Designing a nanobody against a peptidyl-prolyl cis-trans isomerase

Target, a peptidyl-prolyl cis-trans isomerase: MSTVKNGSSVKVHYRGTLNDGTEFDSSYERGETLDFQVGTGQMIPGFDSGVVGMTAGETKTITIEPEMGYGNVNPQAITEVAKTQFPDDFDFAIGATVHGQGPQGPIMAKILAENPDTIQLDFNHPLAGETLTFEVEMVEIS

Starting nanobody, numbered sequentially along its chain: QVQLVESGGGLVQAEGSLRLSCLVSGDISSLDILGWYRQAPGKQREFVARIESNGNPEYADSVRGRFTISKDNSKKTLYLQMGSLQPEDTAVYYCRLFRLRIYWGQGTQVTVSS

Every structure and binding outcome here is a computed prediction, with no laboratory measurement behind it.

1. Q: In what direction, if any, would I102L move predicted binding to the target?
A: Sharply downward. The binder's Ile102, in CDR3, forms a backbone-to-backbone hydrogen bond with the target's Gln42 and rests against Met43 and Ile44. With leucine, the model finds no reliable placement for the binder, so there are no new contacts to compare. The two side chains are equally large, which suggests that shape matters here. The starting design remains the running best.

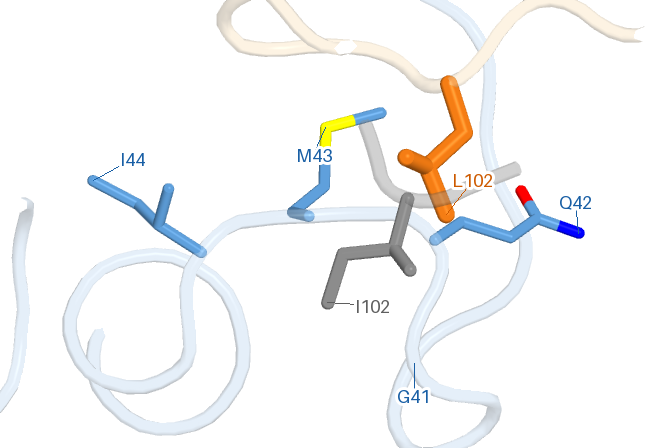
I102L beside the target's Gln42, Met43 and Ile44, with the old side chain gray, the new one orange and target residues blue, as in all the close-ups. In every panel, a dashed line is a polar contact in that particular model; only those that persist from model to model count as bonds in the text.

2. Q: Does N54T leave predicted binding better or worse than the running best?
A: Better. In CDR2, the binder's Asn54 pairs its backbone with that of the target's Met108 and hydrogen-bonds to the backbone of Phe123 and Asn124. Threonine gives up the Asn124 bond, keeps the others and adds nonpolar contact with Met108. Its hydroxyl and methyl group probably suit a spot offering both polar backbone and a greasy side chain. N54T is carried forward.

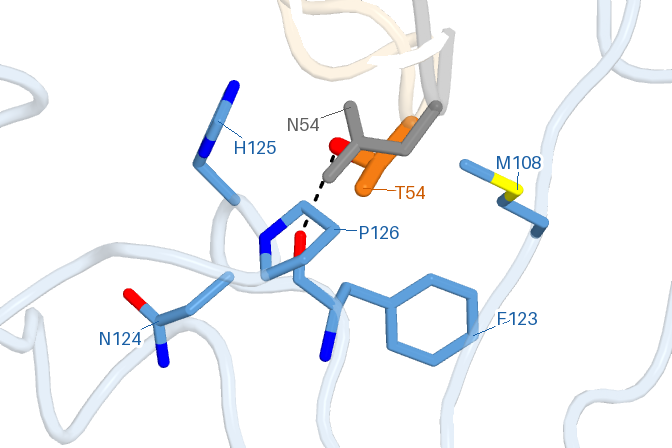
N54T with the target's Met108, Phe123 and Asn124.

3. Q: Where does S30F+F98T+R101T stand relative to the running best in predicted binding?
A: Behind it. In CDR1, Phe30 reaches the target's Pro126, though the binder's Leu31 loses that contact. In CDR3, Phe98 lay against the target's Ile44, Gly69 and Tyr70, whereas threonine only grazes Ile44. Thr101 still meets the target's Met43 but lacks arginine's hydrogen bond to the Asp35 backbone. Shortening these CDR3 side chains may be the cost, but no edit can be blamed individually.

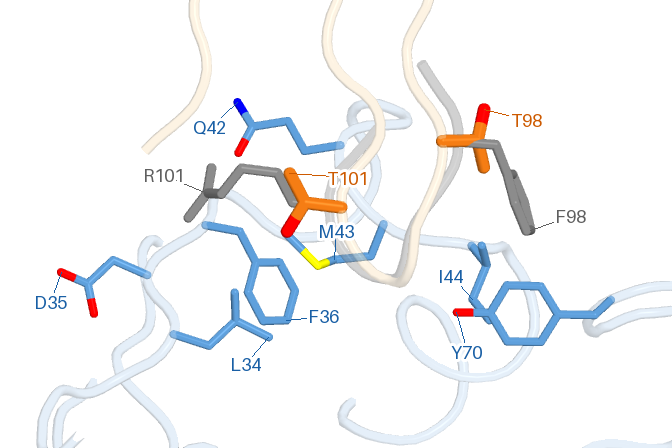
R101T and F98T with the target's Asp35, Met43, Ile44 and Tyr70.

4. Q: Which way, if at all, would N56F shift predicted binding?
A: Upward. The binder's Asn56, in CDR2, touches the target's Phe123 and hydrogen-bonds to its backbone. Phenylalanine cannot make that bond, but it stays against Phe123 and extends to the helical residues Gln76 and Ala77. Covering more surface with a nonpolar ring appears to be worth more than the lost bond. N56F joins the running best.

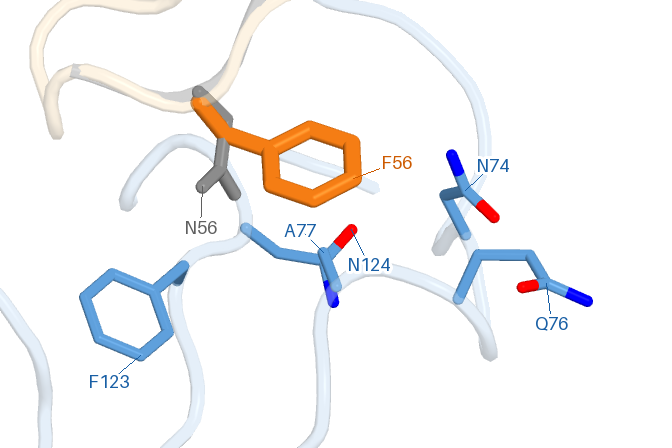
N56F with the target's Gln76, Ala77 and Phe123.

5. Q: Is the binder predicted to bind better or worse than the running best with R99K?
A: Worse. Arginine and lysine at this CDR3 position both merely brush the target's Ile44 and Tyr70, and both are positively charged. The contacts do not explain the drop. Arg99 stays.

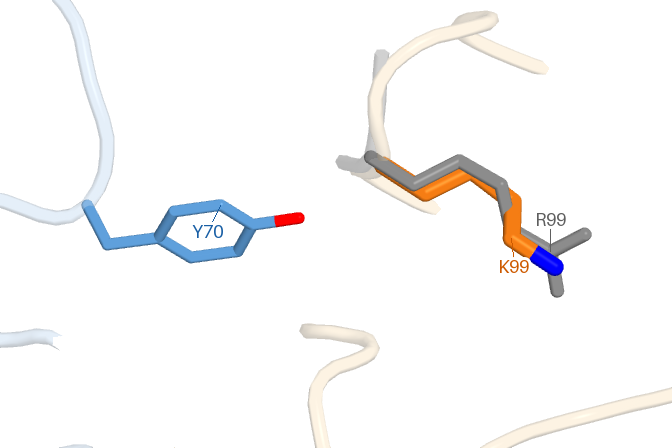
R99K near the target's Tyr70.

6. Q: Where do the predictions place I33K+T54Y+F56W against the running best?
A: Behind it. In CDR1, Ile33 touches the target's Tyr70 and His125, while lysine retains only His125. Tyr54 keeps the backbone pairing with the target's Met108 and spreads onto Ala109 and Pro126, but loses threonine's hydrogen bond to Phe123. Trp56 adds the target's Thr79 to the contacts phenylalanine had. Reaching more residues does not ensure a gain, though the responsible edit is unclear.

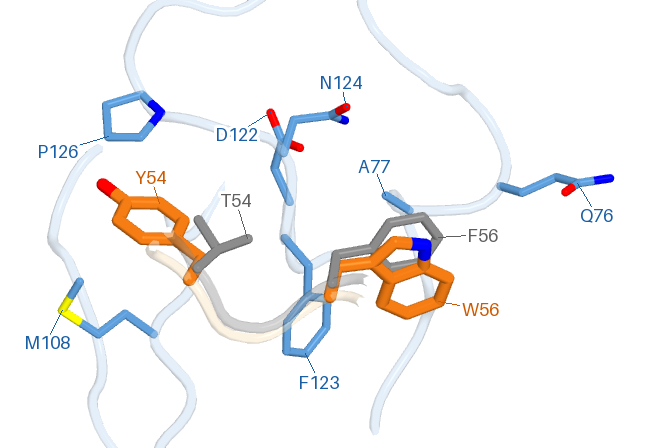
T54Y and F56W with the target's Gln76, Ala77, Met108, Phe123 and Pro126.

7. Q: In what direction, if any, would T54E move modelled binding?
A: Downward. Glutamate still lies against the target's Met108, but the backbone pairing disappears, along with all of threonine's contact with Phe123. A long, negative side chain seems a poor match: unlike a hydroxyl, a charged carboxylate cannot donate a hydrogen bond to a backbone carbonyl, and it is costly to bury. Thr54 stays.

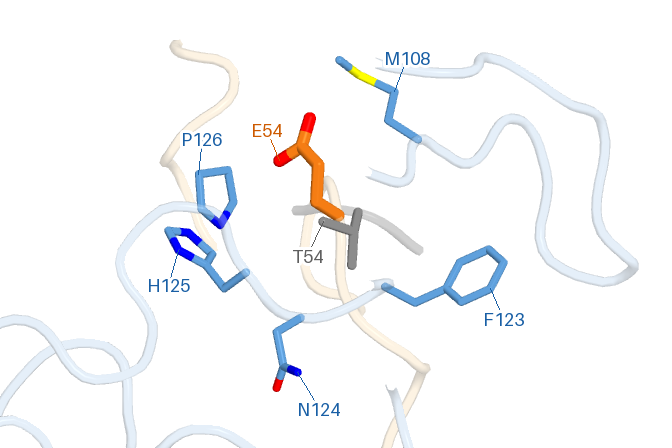
T54E with the target's Met108, Phe123 and Asn124.

8. Q: Would F56Y+L100I+I102V leave predicted binding better or worse than the running best?
A: Worse. Tyr56 keeps the ring's contacts and adds a hydrogen bond to the target's Gln76 backbone. In CDR3, Leu100 sits among the target's Tyr14, Leu34, Ile44, Phe47 and Phe134; isoleucine occupies the same hydrophobic pocket but touches Met43 in place of Ile44. Val102 loses side-chain contact with Met43 and Ile44, although both CDR3 positions retain their backbone bonds. The binder's Ile33 also leaves the target's Tyr70. Looser CDR3 packing is a plausible cause, but the edits are not separated.

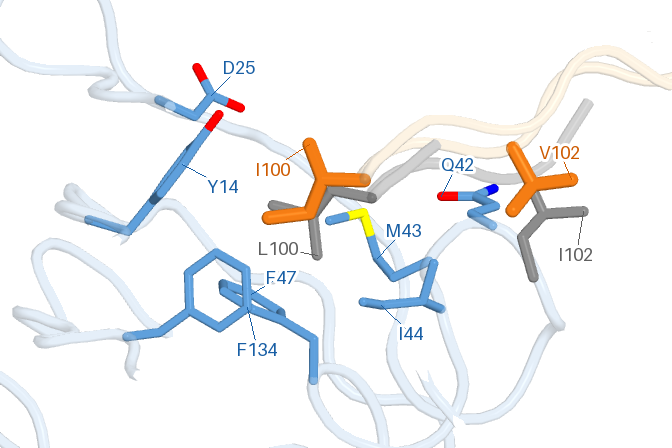
L100I and I102V with the target's Tyr14, Met43, Ile44, Phe47 and Phe134.

9. Q: How does T54F compare with the running best in predicted binding?
A: It falls behind. Like tyrosine in step 6, phenylalanine preserves the backbone pairing with the target's Met108 and reaches Ala109 and Pro126, but forfeits the hydrogen bond to Phe123. This time the edit stands alone, so the result suggests that a ring's extra surface cannot replace threonine's compact fit and polar contact.

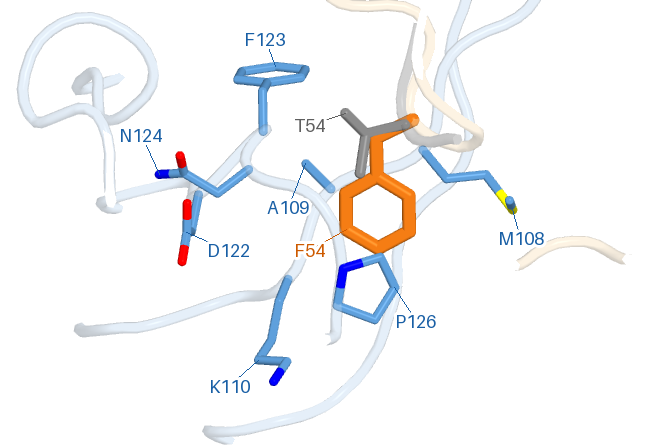
T54F with the target's Met108, Ala109, Phe123 and Pro126.

10. Q: Which way, if at all, would I33F move predicted binding?
A: Steeply downward. Phenylalanine keeps the target's His125 but loses Tyr70, and contacts shift elsewhere. The binder's Leu31, Phe98 and Ile102 part from the target's Pro126, Gly69 and Ile44, respectively. Meanwhile, the binder's Glu52 and Leu100 gain hydrogen bonds to the target's His125 and Tyr70, and Ile102 leans onto Gln42. The ring may be too bulky here, unsettling the neighbouring loops. Ile33 stays.

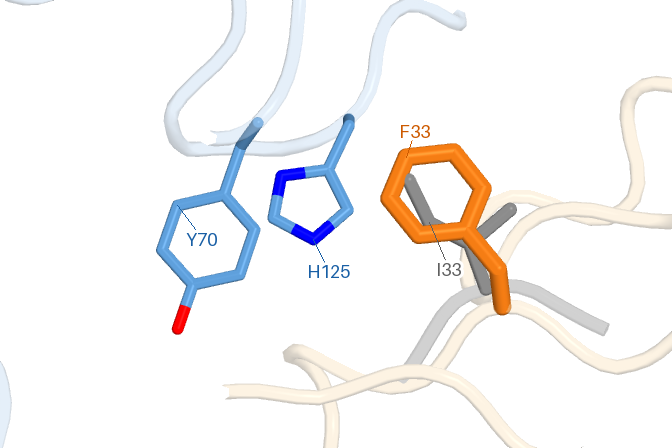
I33F with the target's Tyr70 and His125.

11. Q: Does S53K make predicted binding better or worse than the running best?
A: Worse. The binder's Ser53, in CDR2, only skims the target's Met108, His125 and Pro126. Lysine makes fuller contact with Met108, the binder's Glu52 engages the target's His125, and the binder's Leu31 reaches the target's Tyr70. These gains do not account for the decline; one possibility is that lysine's charge sits poorly among largely nonpolar neighbours.

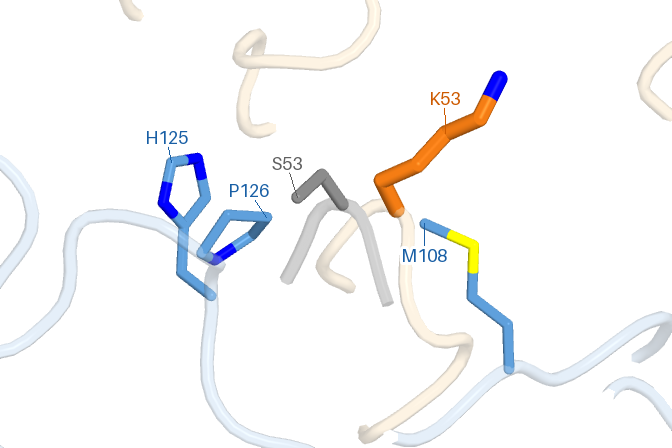
S53K with the target's Met108, His125 and Pro126.

12. Q: Where does G55S stand relative to the running best in computed binding?
A: Behind it. Gly55, in CDR2, is in faint contact with the target's Pro106, and serine is just as faintly in contact with Ile107. Next door, the binder's Thr54 loses its backbone pairing with the target's Met108. The binder's Leu100 and Arg101 gain contact with the target's Met43 and Leu34, respectively. Glycine allows backbone angles that other residues resist, so it may let this loop line up with the target's strand.

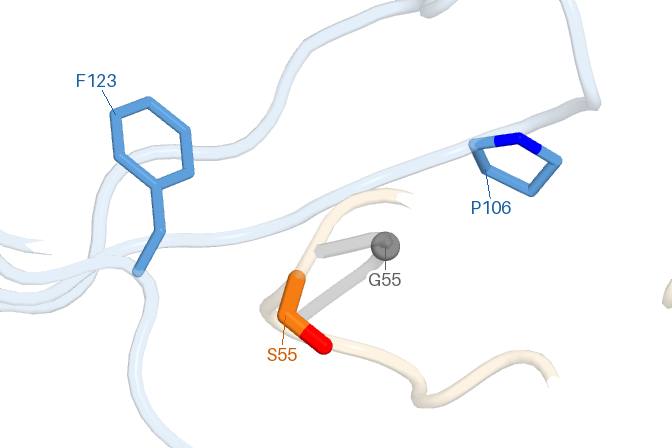
G55S with the target's Pro106 and Phe123.

13. Q: In what direction, if any, would L31S+L100N+R101L move predicted binding?
A: Far downward. In the running best, CDR1's Leu31 lies against the target's His125, Pro126 and Leu127, Leu100 fills the hydrophobic pocket, and Arg101 bonds to the target's Asp35 backbone. The variant yields no dependable model of the complex. Making both leucines polar probably removes important nonpolar anchors, but losing the arginine could also contribute.

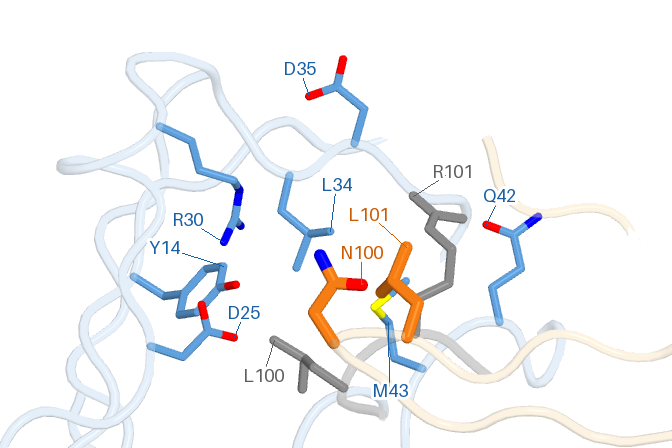
L100N and R101L, overlaid on the earlier design's pose, with the target's Tyr14, Leu34, Asp35 and Met43.

14. Q: Is predicted binding better or worse than the running best after I102M?
A: Worse. Methionine keeps the backbone bond to the target's Gln42, but its side chain settles against that residue instead of Met43 and Ile44. The binder's Phe98 also loses the target's Gly69. Considered with leucine and valine earlier, this suggests that position 102 needs isoleucine's combination of length and branching near the backbone.

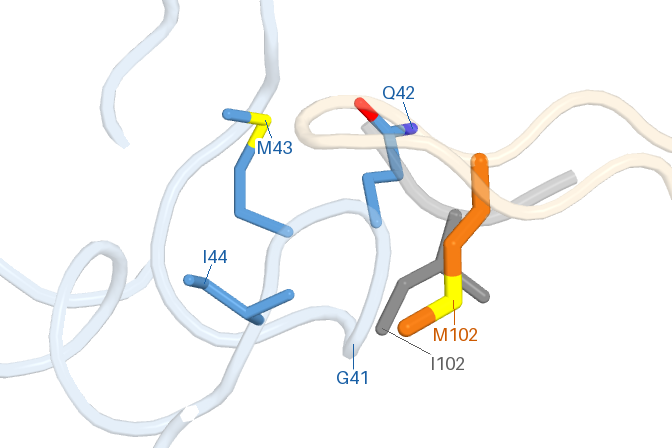
I102M with the target's Gln42, Met43 and Ile44.

15. Q: Where do the predictions put S30Y+E52L+F98M relative to the running best?
A: Ahead of it. Ser30 has no lasting contact, while tyrosine rests on the target's Pro126. In CDR2, Glu52 hardly reaches the target's His125, while leucine lies against both Asn124 and His125. Met98 keeps the target's Ile44 and Tyr70 but not Gly69. The binder's Leu31 exchanges the target's Pro126 for Tyr70, and Leu100 gains a backbone hydrogen bond to Tyr70. The binder's Ile33 and Ile102 lose the target's Tyr70 and Ile44, respectively. Fuller nonpolar coverage of the target's 124–126 loop may explain the gain, though credit belongs to the set. All three edits are carried forward.

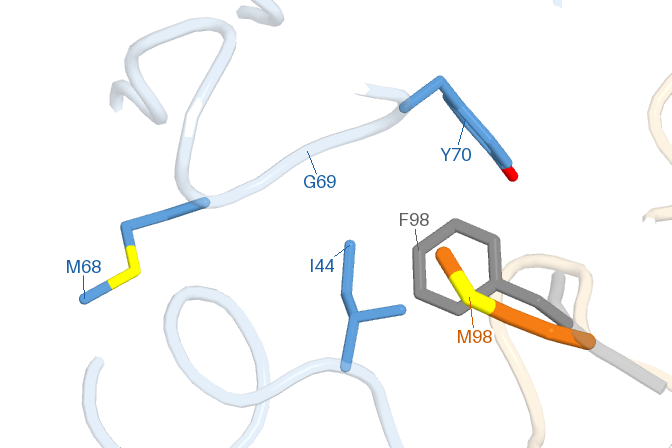
F98M with the target's Ile44, Gly69 and Tyr70.

16. Q: Which way, if at all, would Y30S+I33R+T54S shift predicted binding?
A: Downward. Ser30 gives up tyrosine's firm contact with the target's Pro126. Arg33 keeps the target's His125, reaches Tyr70 and hydrogen-bonds to the backbone of Gly69 and Tyr70. Ser54 retains threonine's hydrogen bonds but, without the methyl group, loses the nonpolar contact with the target's Met108. The binder's Leu31 and Ile102 regain the target's Pro126 and Ile44, while Leu100 loses its bond to Tyr70. The new polar contacts apparently fail to offset the losses, though no single edit is isolated.

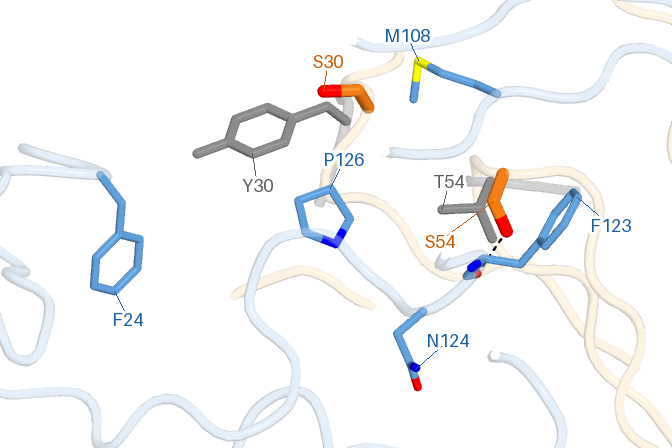
T54S and Y30S with the target's Met108, Phe123 and Pro126.

The best design overall comes from step 15 and carries S30Y+E52L+N54T+N56F+F98M. It is predicted to bind far better than the starting design, and its interface is modelled with confidence.

Final nanobody: QVQLVESGGGLVQAEGSLRLSCLVSGDISYLDILGWYRQAPGKQREFVARILSTGFPEYADSVRGRFTISKDNSKKTLYLQMGSLQPEDTAVYYCRLMRLRIYWGQGTQVTVSS

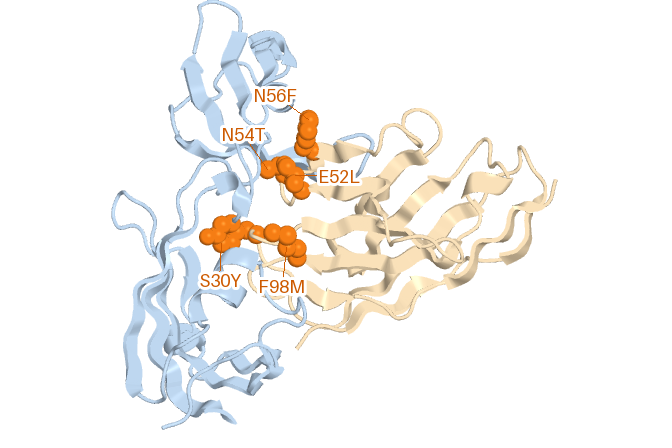
The whole final complex, with the target pale blue, the binder pale orange and side chains that differ from the start as orange spheres.

What does this target want from a binder? In CDR3, the predictions favor Leu100 in the pocket lined by the target's Tyr14, Leu34, Ile44, Phe47 and Phe134. Beside it, they favor Arg101 reaching the target's Asp35 backbone and Ile102 against Met43, with backbone bonds from this loop to the target's Gln42 and Ile44. A sizeable nonpolar residue such as Met98 covers the target's Ile44 and Tyr70. The evidence for positions 98, 100 and 101 comes only from combined edits.

In CDR2, the predictions favor a compact Thr54, which both touches the target's Met108 and bonds to Phe123, followed by Gly55 and an aromatic Phe56 against the target's Gln76, Ala77 and Phe123. Around the target's 124–127 loop, they favor largely nonpolar contact from the binder's Leu31 and Ile33, together with Tyr30 and Leu52, which arrived as a set with Met98. In the final model, the binder's Glu58 also bonds to the target's Asn74, and framework residues Ser70, Lys71 and Asn73 meet the target's Gln104 and Pro106; none of these positions was varied.

The predictions disfavor phenylalanine at binder position 33, a ring or negative charge at 54, serine at 55, lysine at 53 or 99, and even close relatives of isoleucine at 102. Throughout, they favor side chains that fit while preserving the backbone pairings over those that simply touch more of the target.